Engineer: The target is a tetrapod NTF2-related export protein, possibly just one domain of it. Our 82-residue minibinder sits mainly against its beta strands and nearby loops.

Target sequence: MAMAVDFKTYADQACKAAEEFVNIYYETMDKRRRALIRLYLDKATLVWNGNVVTGRDDLNNFFEMLPSSEFQVNMLDCQPVHEQATPSQNTVLVVTSGTVKFDGNRQHYFNQNFLLTAQATPTSTVWKIASDCFRFQDWDNN

Starting binder: RREFRRRFFFDLFRDLLEFLYRHFPPELLSLFQFPFRQLDGDNSKYDVRFDVDDDGDVDVYVYDVNSGELFDFFFIRRDFVQ

Predicted starting complex, target first:
Amino acid sequence: MAMAVDFKTYADQACKAAEEFVNIYYETMDKRRRALIRLYLDKATLVWNGNVVTGRDDLNNFFEMLPSSEFQVNMLDCQPVHEQATPSQNTVLVVTSGTVKFDGNRQHYFNQNFLLTAQATPTSTVWKIASDCFRFQDWDNN
Amino acid sequence: RREFRRRFFFDLFRDLLEFLYRHFPPELLSLFQFPFRQLDGDNSKYDVRFDVDDDGDVDVYVYDVNSGELFDFFFIRRDFVQ
């Protein structure tokens, strides 16, 4: 069906964008922490291990207080959010999982969910985080 | 090894469903599908399906992509993720 081919092509393009975003996100988190806030919308919300942080100023303060990190992403999935769920907005759901060390300490497993919103410029599309949820996975990793 | 993967998938889907419930009404969850992909290693082996019933409870089916066989199944109640 032409409709199925069009959706698959659209989903593949969204996933390519998400892979590029994820590479930039975690590189920025690890090595350019002060610039991380540029990836978030002004009114973005983060839920970090159950703690809600809303808005660019609070998010920036939160990220600056986190220790130095070493992320390794082991799993990534993405899909465009169906028009019915987000009318008038190009939104992509991104799910990552992997490991992280803060200050060189023990390795923790994590998962993270993003809603990314596309913002068109005259020359390109810029993806920004509208919503972010990060959790350590609580199961034993010794 | 199998116990590690079941807990890994359960925790992942619990957190994902909580995230989706925060942003979307439960009747729209059936619009989402997840094949998993790892950025390194050979772990793009699972296809995941969600079935959401009228009460908002979710059946999660995990299929092995190579064999097509059901690898795992989870039942997640709506009130558990809220």
């Amino acid at each position: 069906m032409a409709m199925a081919v069009d959706f698959k092509t659209y989903a593949d393009q969204a996933c390519k964008a998400a892979e590029e975003f994820v590479n930039i996100y975690y590189e920025t988190m690890d090595k350019r922490r002060r610039a991380l806030i540029r990836l978030y919308l002004d009114k973005a919300t983060l839920v970090w291990n159950g703690n809600v942080v809303t808005g660019r100023d609070d998010l920036n303060n939160f990220f600056e207080m986190l220790p130095s990190s070493e992320f390794q992403v082991n799993m990534l999935d993405c899909q465009p959010v169906h028009e019915q769920a987000t009318p008038s907005q190009n939104t992509v759901l991104v799910v990552t999982s992997g490991t992280v060390k803060f200050d060189g300490n023990r390795q923790h497993y994590f998962n993270q969910n993003f809603l990314l919103t596309a913002q068109a410029t005259p020359t390109s599309t810029v993806w920004k985080i509208a919503s972010d949820c990060f959790r350590f996975q609580d199961w034993d990793n010794n | 090894r199998r116990e590690f993967r079941r807990r890994f998938f359960f925790d992942l889907f619990r957190d994902l469903l909580e995230f989706l419930y925060r942003h979307f009404p439960p009747e729209l969850l059936s619009l989402f599908q997840f094949p998993f992909r790892q950025l390194d290693g050979d772990n793009s082996k699972y296809d995941v399906r969600f079935d959401v019933d009228d009460d908002g409870d979710v059946d999660v089916y995990v299929y092995d992509v190579n064999s097509g066989e059901l690898f795992d199944f989870f039942f997640i109640r709506r009130d558990f993720v809220q």

Analyst: All structures and outcomes here are computed, with effects judged by comparing modelled interfaces rather than by measurement.

Engineer: The first candidate has F19L and F24I. Binder Phe19 rests on target Leu93, Phe114, Leu115 and their neighbors, and Phe24 on target Val81, Ala85, Thr86 and Leu115. Is that a gain, a loss or neutral for binding?

Analyst: A predicted loss. No reliable bound arrangement emerges. Smaller side chains may underfill this greasy patch, though neither change can be blamed alone.

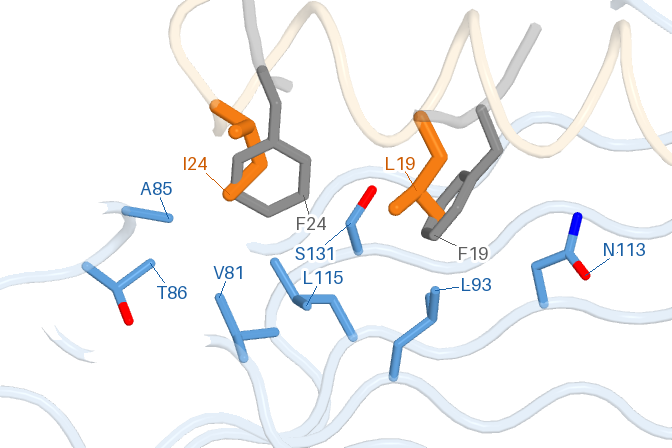
F19L and F24I near target Val81, Leu93 and Leu115, with old side chains gray, new ones orange and target residues blue. Only one of the repeated predictions is pictured each time, with dashes for its possible hydrogen bonds; the text counts only contacts that most of the models share.

Engineer: Take R22L with L39H. Binder Arg22 grazes target Val47 and Cys133. Loop residue Leu39 lies against target Val73 and Leu76, with a backbone hydrogen bond to Asn74. How does binding shift?

Analyst: It hardly shifts in the prediction, so neither is kept. Leu22 has no lasting contact, His39 only brushes target Met75, and binder Arg37 loses its links to target Glu19 and Leu76. The contacts don't explain that tolerance.

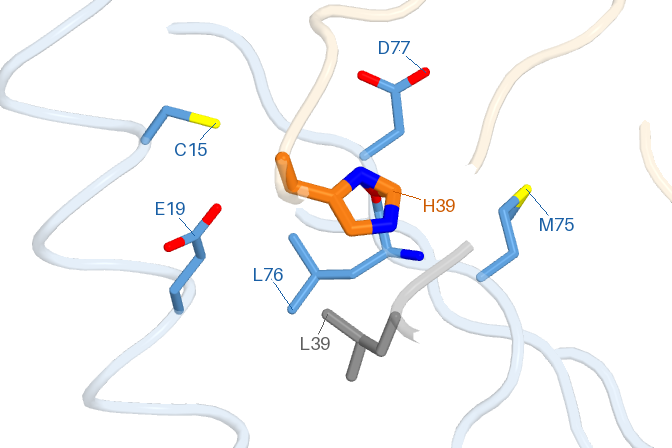
L39H near target Glu19, Met75 and Leu76.

Engineer: Is F19A alone, removing that ring from the first helix, bad news for binding?

Analyst: Yes, it's predicted to be bad news, and the binder's placement becomes uncertain. Alanine probably cannot cover the surface around target Leu93 and Leu115 as phenylalanine does.

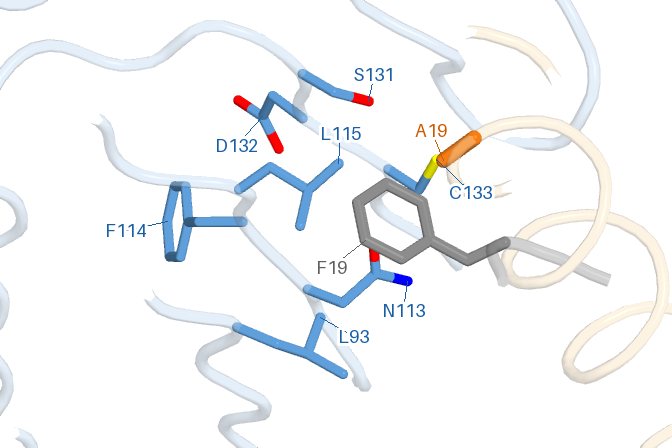
F19A near target Leu93, Phe114 and Leu115.

Engineer: Binder Leu28, in the second helix, touches target Gln84 and Ala85, while Phe74 has no stable target contact. Do L28F and F74H make a better or a worse binder?

Analyst: A far better one, as modelled, and now the best design so far. Phe28 keeps the same partners and His74 stays off the interface. Binder Asp11 gains a backbone hydrogen bond to target Asn111, and Tyr46 reaches target Met75, while some packing elsewhere goes. The ring may cover more surface, but the credit belongs to the pair.

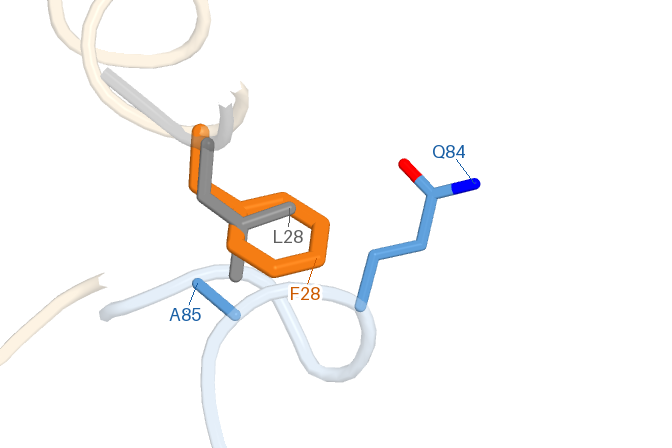
L28F beside target Gln84 and Ala85.

Engineer: On that design, consider L12S with Q33L. Binder Leu12 leans on target Asn111, and Gln33 bonds through its backbone to target Gln79. Gain, loss or neutral?

Analyst: A large predicted loss, with no dependable docking. Serine may strip useful packing from the helix, or leucine may suit the loop poorly.

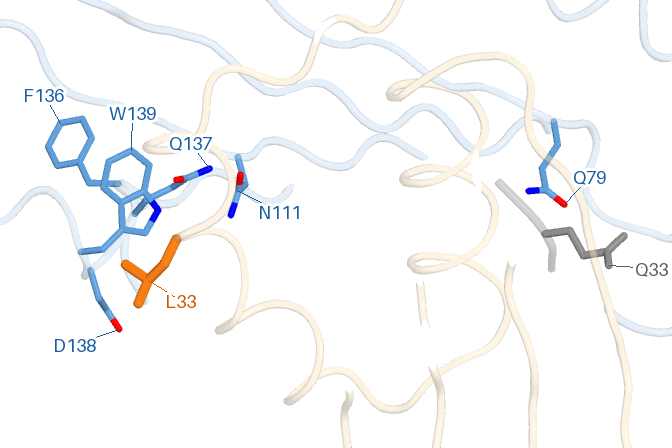
Q33L, shown with target Gln79.

Engineer: D72E alters a residue in the binder's fourth strand with no regular target contact. Does binding shift?

Analyst: No real shift is expected. Glu72 keeps the charge and also stays clear of the target, which probably explains it. We keep aspartate.

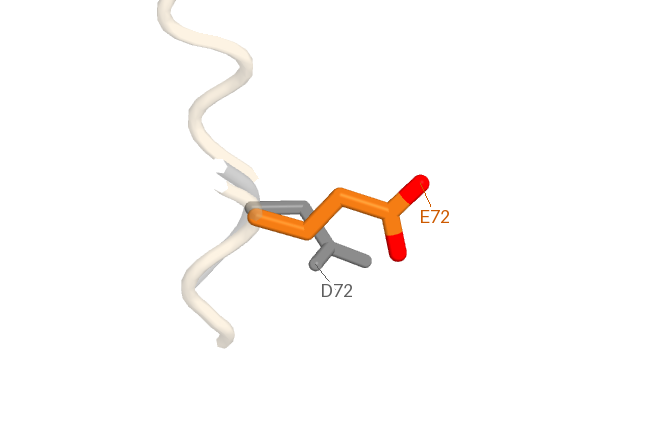
D72E, with no target residue close enough to draw.

Engineer: Binder Arg22 now skims target Thr45, Val47 and Ser131, and Phe28 lies on target Gln84 and Ala85. Are R22K and F28Y bad news?

Analyst: Neither good nor bad in the prediction, and they are set aside. Lys22 remains peripheral. Tyr28 keeps the packing and hydrogen-bonds to the target's Gln84 backbone, but binder Asp11 loses its bond to target Asn111, perhaps offsetting that.

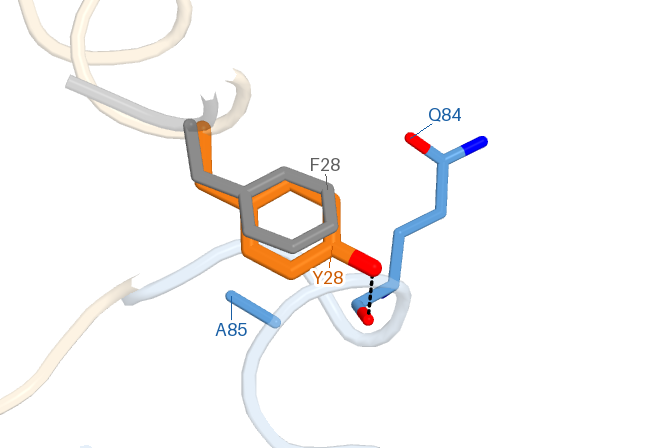
F28Y beside target Gln84 and Ala85.

Engineer: Pro35, in the binder's first strand, only grazes target Asp77. Does P35M make it better or worse?

Analyst: A much worse binder is predicted, with no convincing placement. The faint original contact doesn't account for so large a drop.

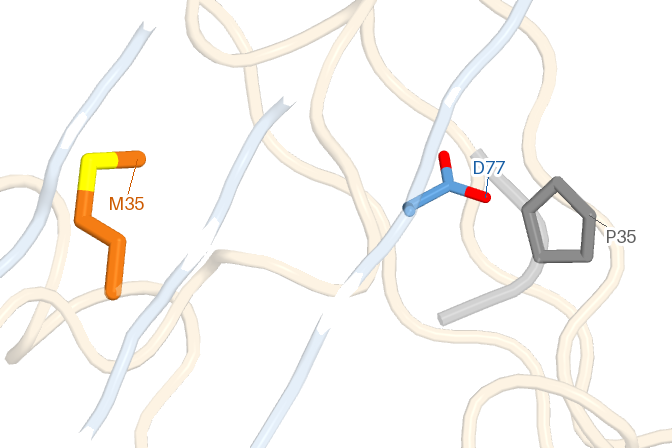
P35M near target Asp77.

Engineer: R14Y changes a position in the binder's first helix that makes no lasting target contact. How would you label it?

Analyst: Neutral for predicted binding, so it isn't kept. Tyr14 finds no steady partner either, presumably because it points away from the interface.

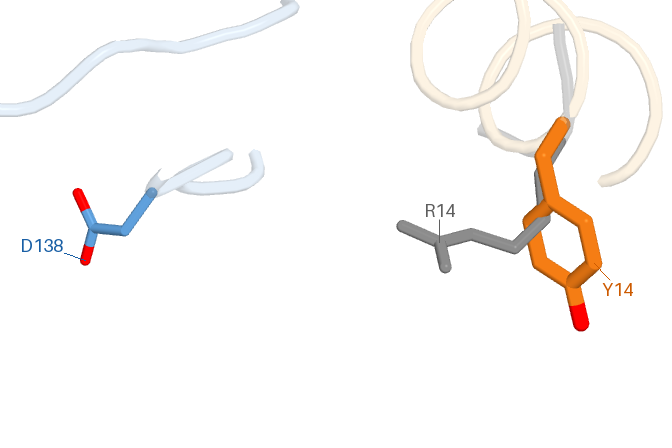
R14Y near target Asp138.

Engineer: Now D15W with F19S. Binder Asp15 hydrogen-bonds to target Asn111 and forms a salt bridge with Arg135, while Phe19 occupies its patch around target Leu93. Which way does binding shift?

Analyst: Sharply downward, by prediction, and the complex becomes uncertain. Losing the Phe19 ring again is a likely contributor. Tryptophan also removes a charge and adds bulk, but its share is unknown.

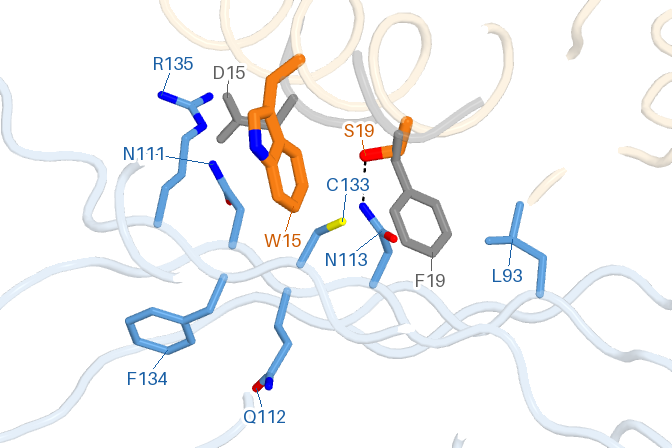
D15W and F19S near target Leu93, Asn111 and Arg135.

Engineer: Are F28N and Q33D bad news? They replace the ring against target Gln84 and Ala85 and the residue whose backbone binds target Gln79.

Analyst: No, predicted binding is about level, and neither is adopted. Asn28 touches only target Ala85, while Asp33 preserves the backbone bond. So a ring at binder position 28 seems dispensable here, which cautions against crediting it for the earlier gain.

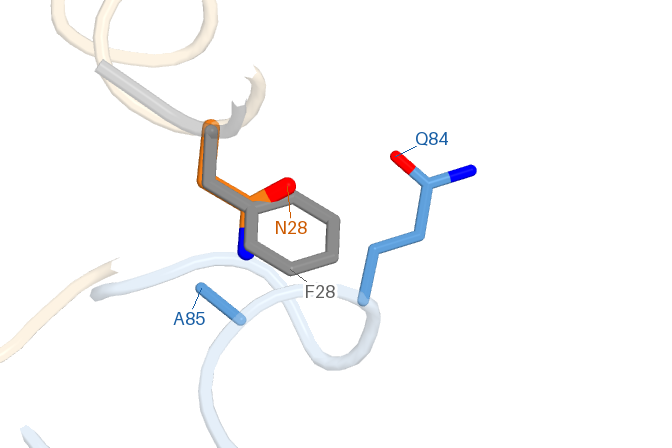
F28N beside target Gln84 and Ala85.

Engineer: P35H replaces the proline that brushes target Asp77. Better binder or worse?

Analyst: A far better binder in the prediction, and it becomes the best design so far. His35 makes a backbone hydrogen bond to target Asp77, and binder Phe36 reaches target Leu76. The binder's Asp15 loses its salt bridge, and its Leu16 leaves target Leu93. Proline lacks a backbone NH to donate, but methionine has one and fared badly, so histidine's polar ring probably matters too.

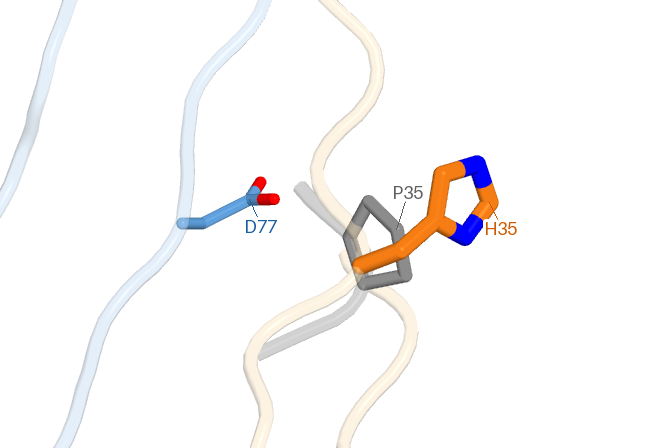
P35H beside target Asp77.

Engineer: With His35 in place, binder Phe8 contacts target Met75, Ser97, Gln137 and Trp139. Is F8L a gain, a loss or neutral?

Analyst: Neutral, as computed, so Phe8 stays. Leu8 settles against target Tyr109 and Trp139, suggesting that a smaller hydrophobic group can serve here.

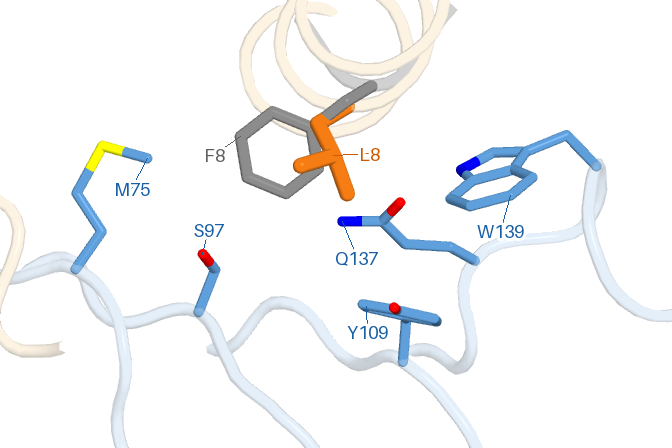
F8L among target Met75, Tyr109 and Trp139.

Engineer: Phe34, in the binder's first strand, lies across target Asp77, Gln79 and Leu93. How does F34M shift binding?

Analyst: The modelled shift is downward. Met34 keeps those partners and adds target Val95, though binder Phe36 loses target Leu76. A flexible chain may fit this surface less snugly than a flat ring.

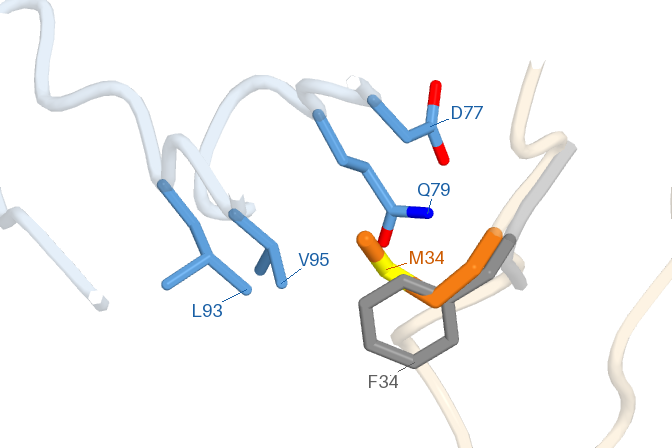
F34M near target Asp77, Gln79, Leu93 and Val95.

Engineer: Leu16, in the binder's first helix, touches target Val95. Is L16F bad news?

Analyst: Yes, very bad news for predicted binding. Phe16 reaches target Leu93 as well, and binder Asp15 regains its salt bridge, but Phe36 again loses target Leu76. Crowding by the ring is plausible, although the contacts alone don't explain the size of the drop.

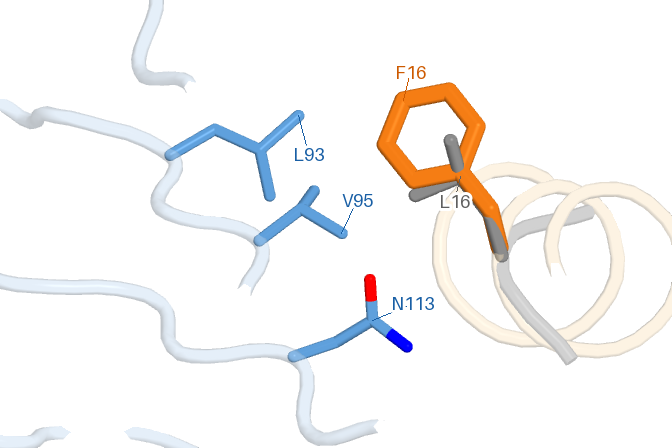
L16F near target Leu93 and Val95.

Engineer: Q33S shortens the loop residue whose backbone binds target Gln79. Does the binder get better or worse?

Analyst: Neither; it is predicted to stay comparable, and glutamine remains. Ser33 holds the same bond, as aspartate did, so the backbone seems to do the work, at least with polar side chains.

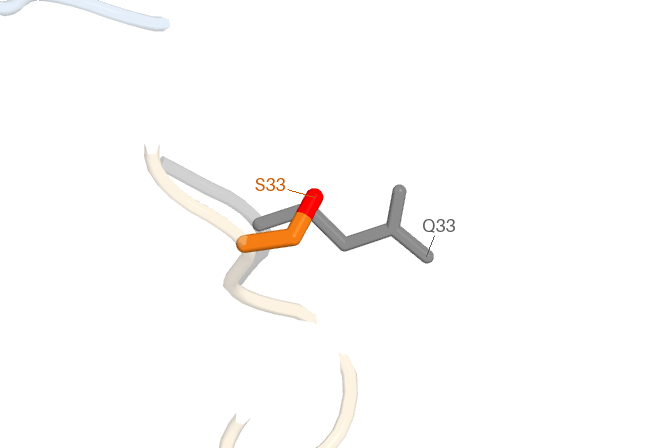
Q33S, with no target residue close enough to draw.

Engineer: Binder Phe4 rests on target Tyr109 and Trp139, and Phe34 on target Asp77, Gln79 and Leu93. How would you label F4W with F34K?

Analyst: A large predicted loss, without a trustworthy bound structure. Lysine puts a charge by target Leu93 and removes a ring that methionine couldn't replace. Tryptophan might also crowd its site, but the effects aren't separable.

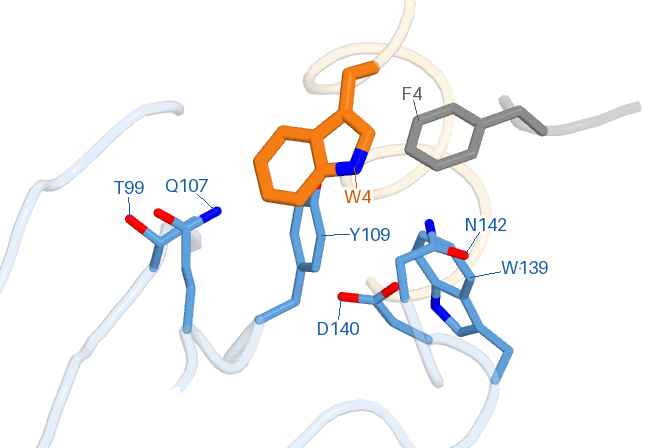
F4W near target Tyr109 and Trp139.

Engineer: Which design comes out best overall?

Analyst: The one carrying L28F, P35H and F74H. It is predicted to bind far better than the start, with a confidently modelled interface.

Final binder: RREFRRRFFFDLFRDLLEFLYRHFPPEFLSLFQFHFRQLDGDNSKYDVRFDVDDDGDVDVYVYDVNSGELFDFHFIRRDFVQ

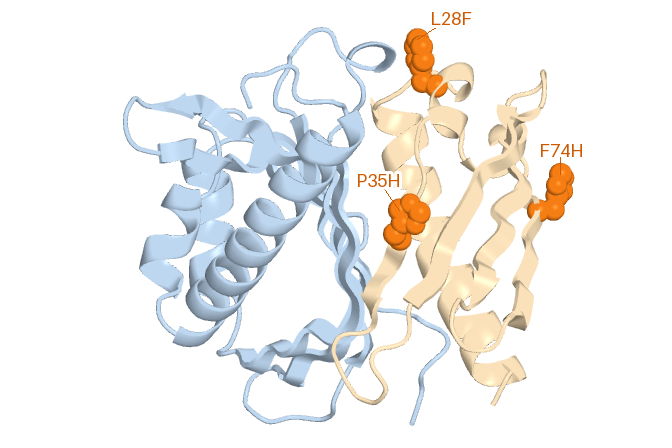
The whole final complex, with the target pale blue, the binder pale orange and side chains that differ from the start as orange spheres.

Engineer: What does this target want from a binder?

Analyst: The predictions favor hydrophobic cover around target Leu93, Val95 and Leu115, with phenylalanine at binder positions 19 and 34 and leucine at 16. They also favor backbone hydrogen bonds from binder positions 33, 35, 37 and 39 to target Gln79, Asp77, Leu76 and Asn74, with histidine at 35, though the last two bonds seem dispensable.

Binder Phe4 and Phe8 cover target Trp139, while Asp15 and Glu18 meet target Arg135, but none was shown to be essential. Binder positions 14, 22, 28 and 72 look tolerant, as does 33 for polar residues. Keep His74 with Phe28, since the gain came with both.

The predictions argue against shrinking binder Phe19, enlarging Leu16 to phenylalanine, or placing methionine at 34 or 35. Extra contacts alone don't promise better predicted binding.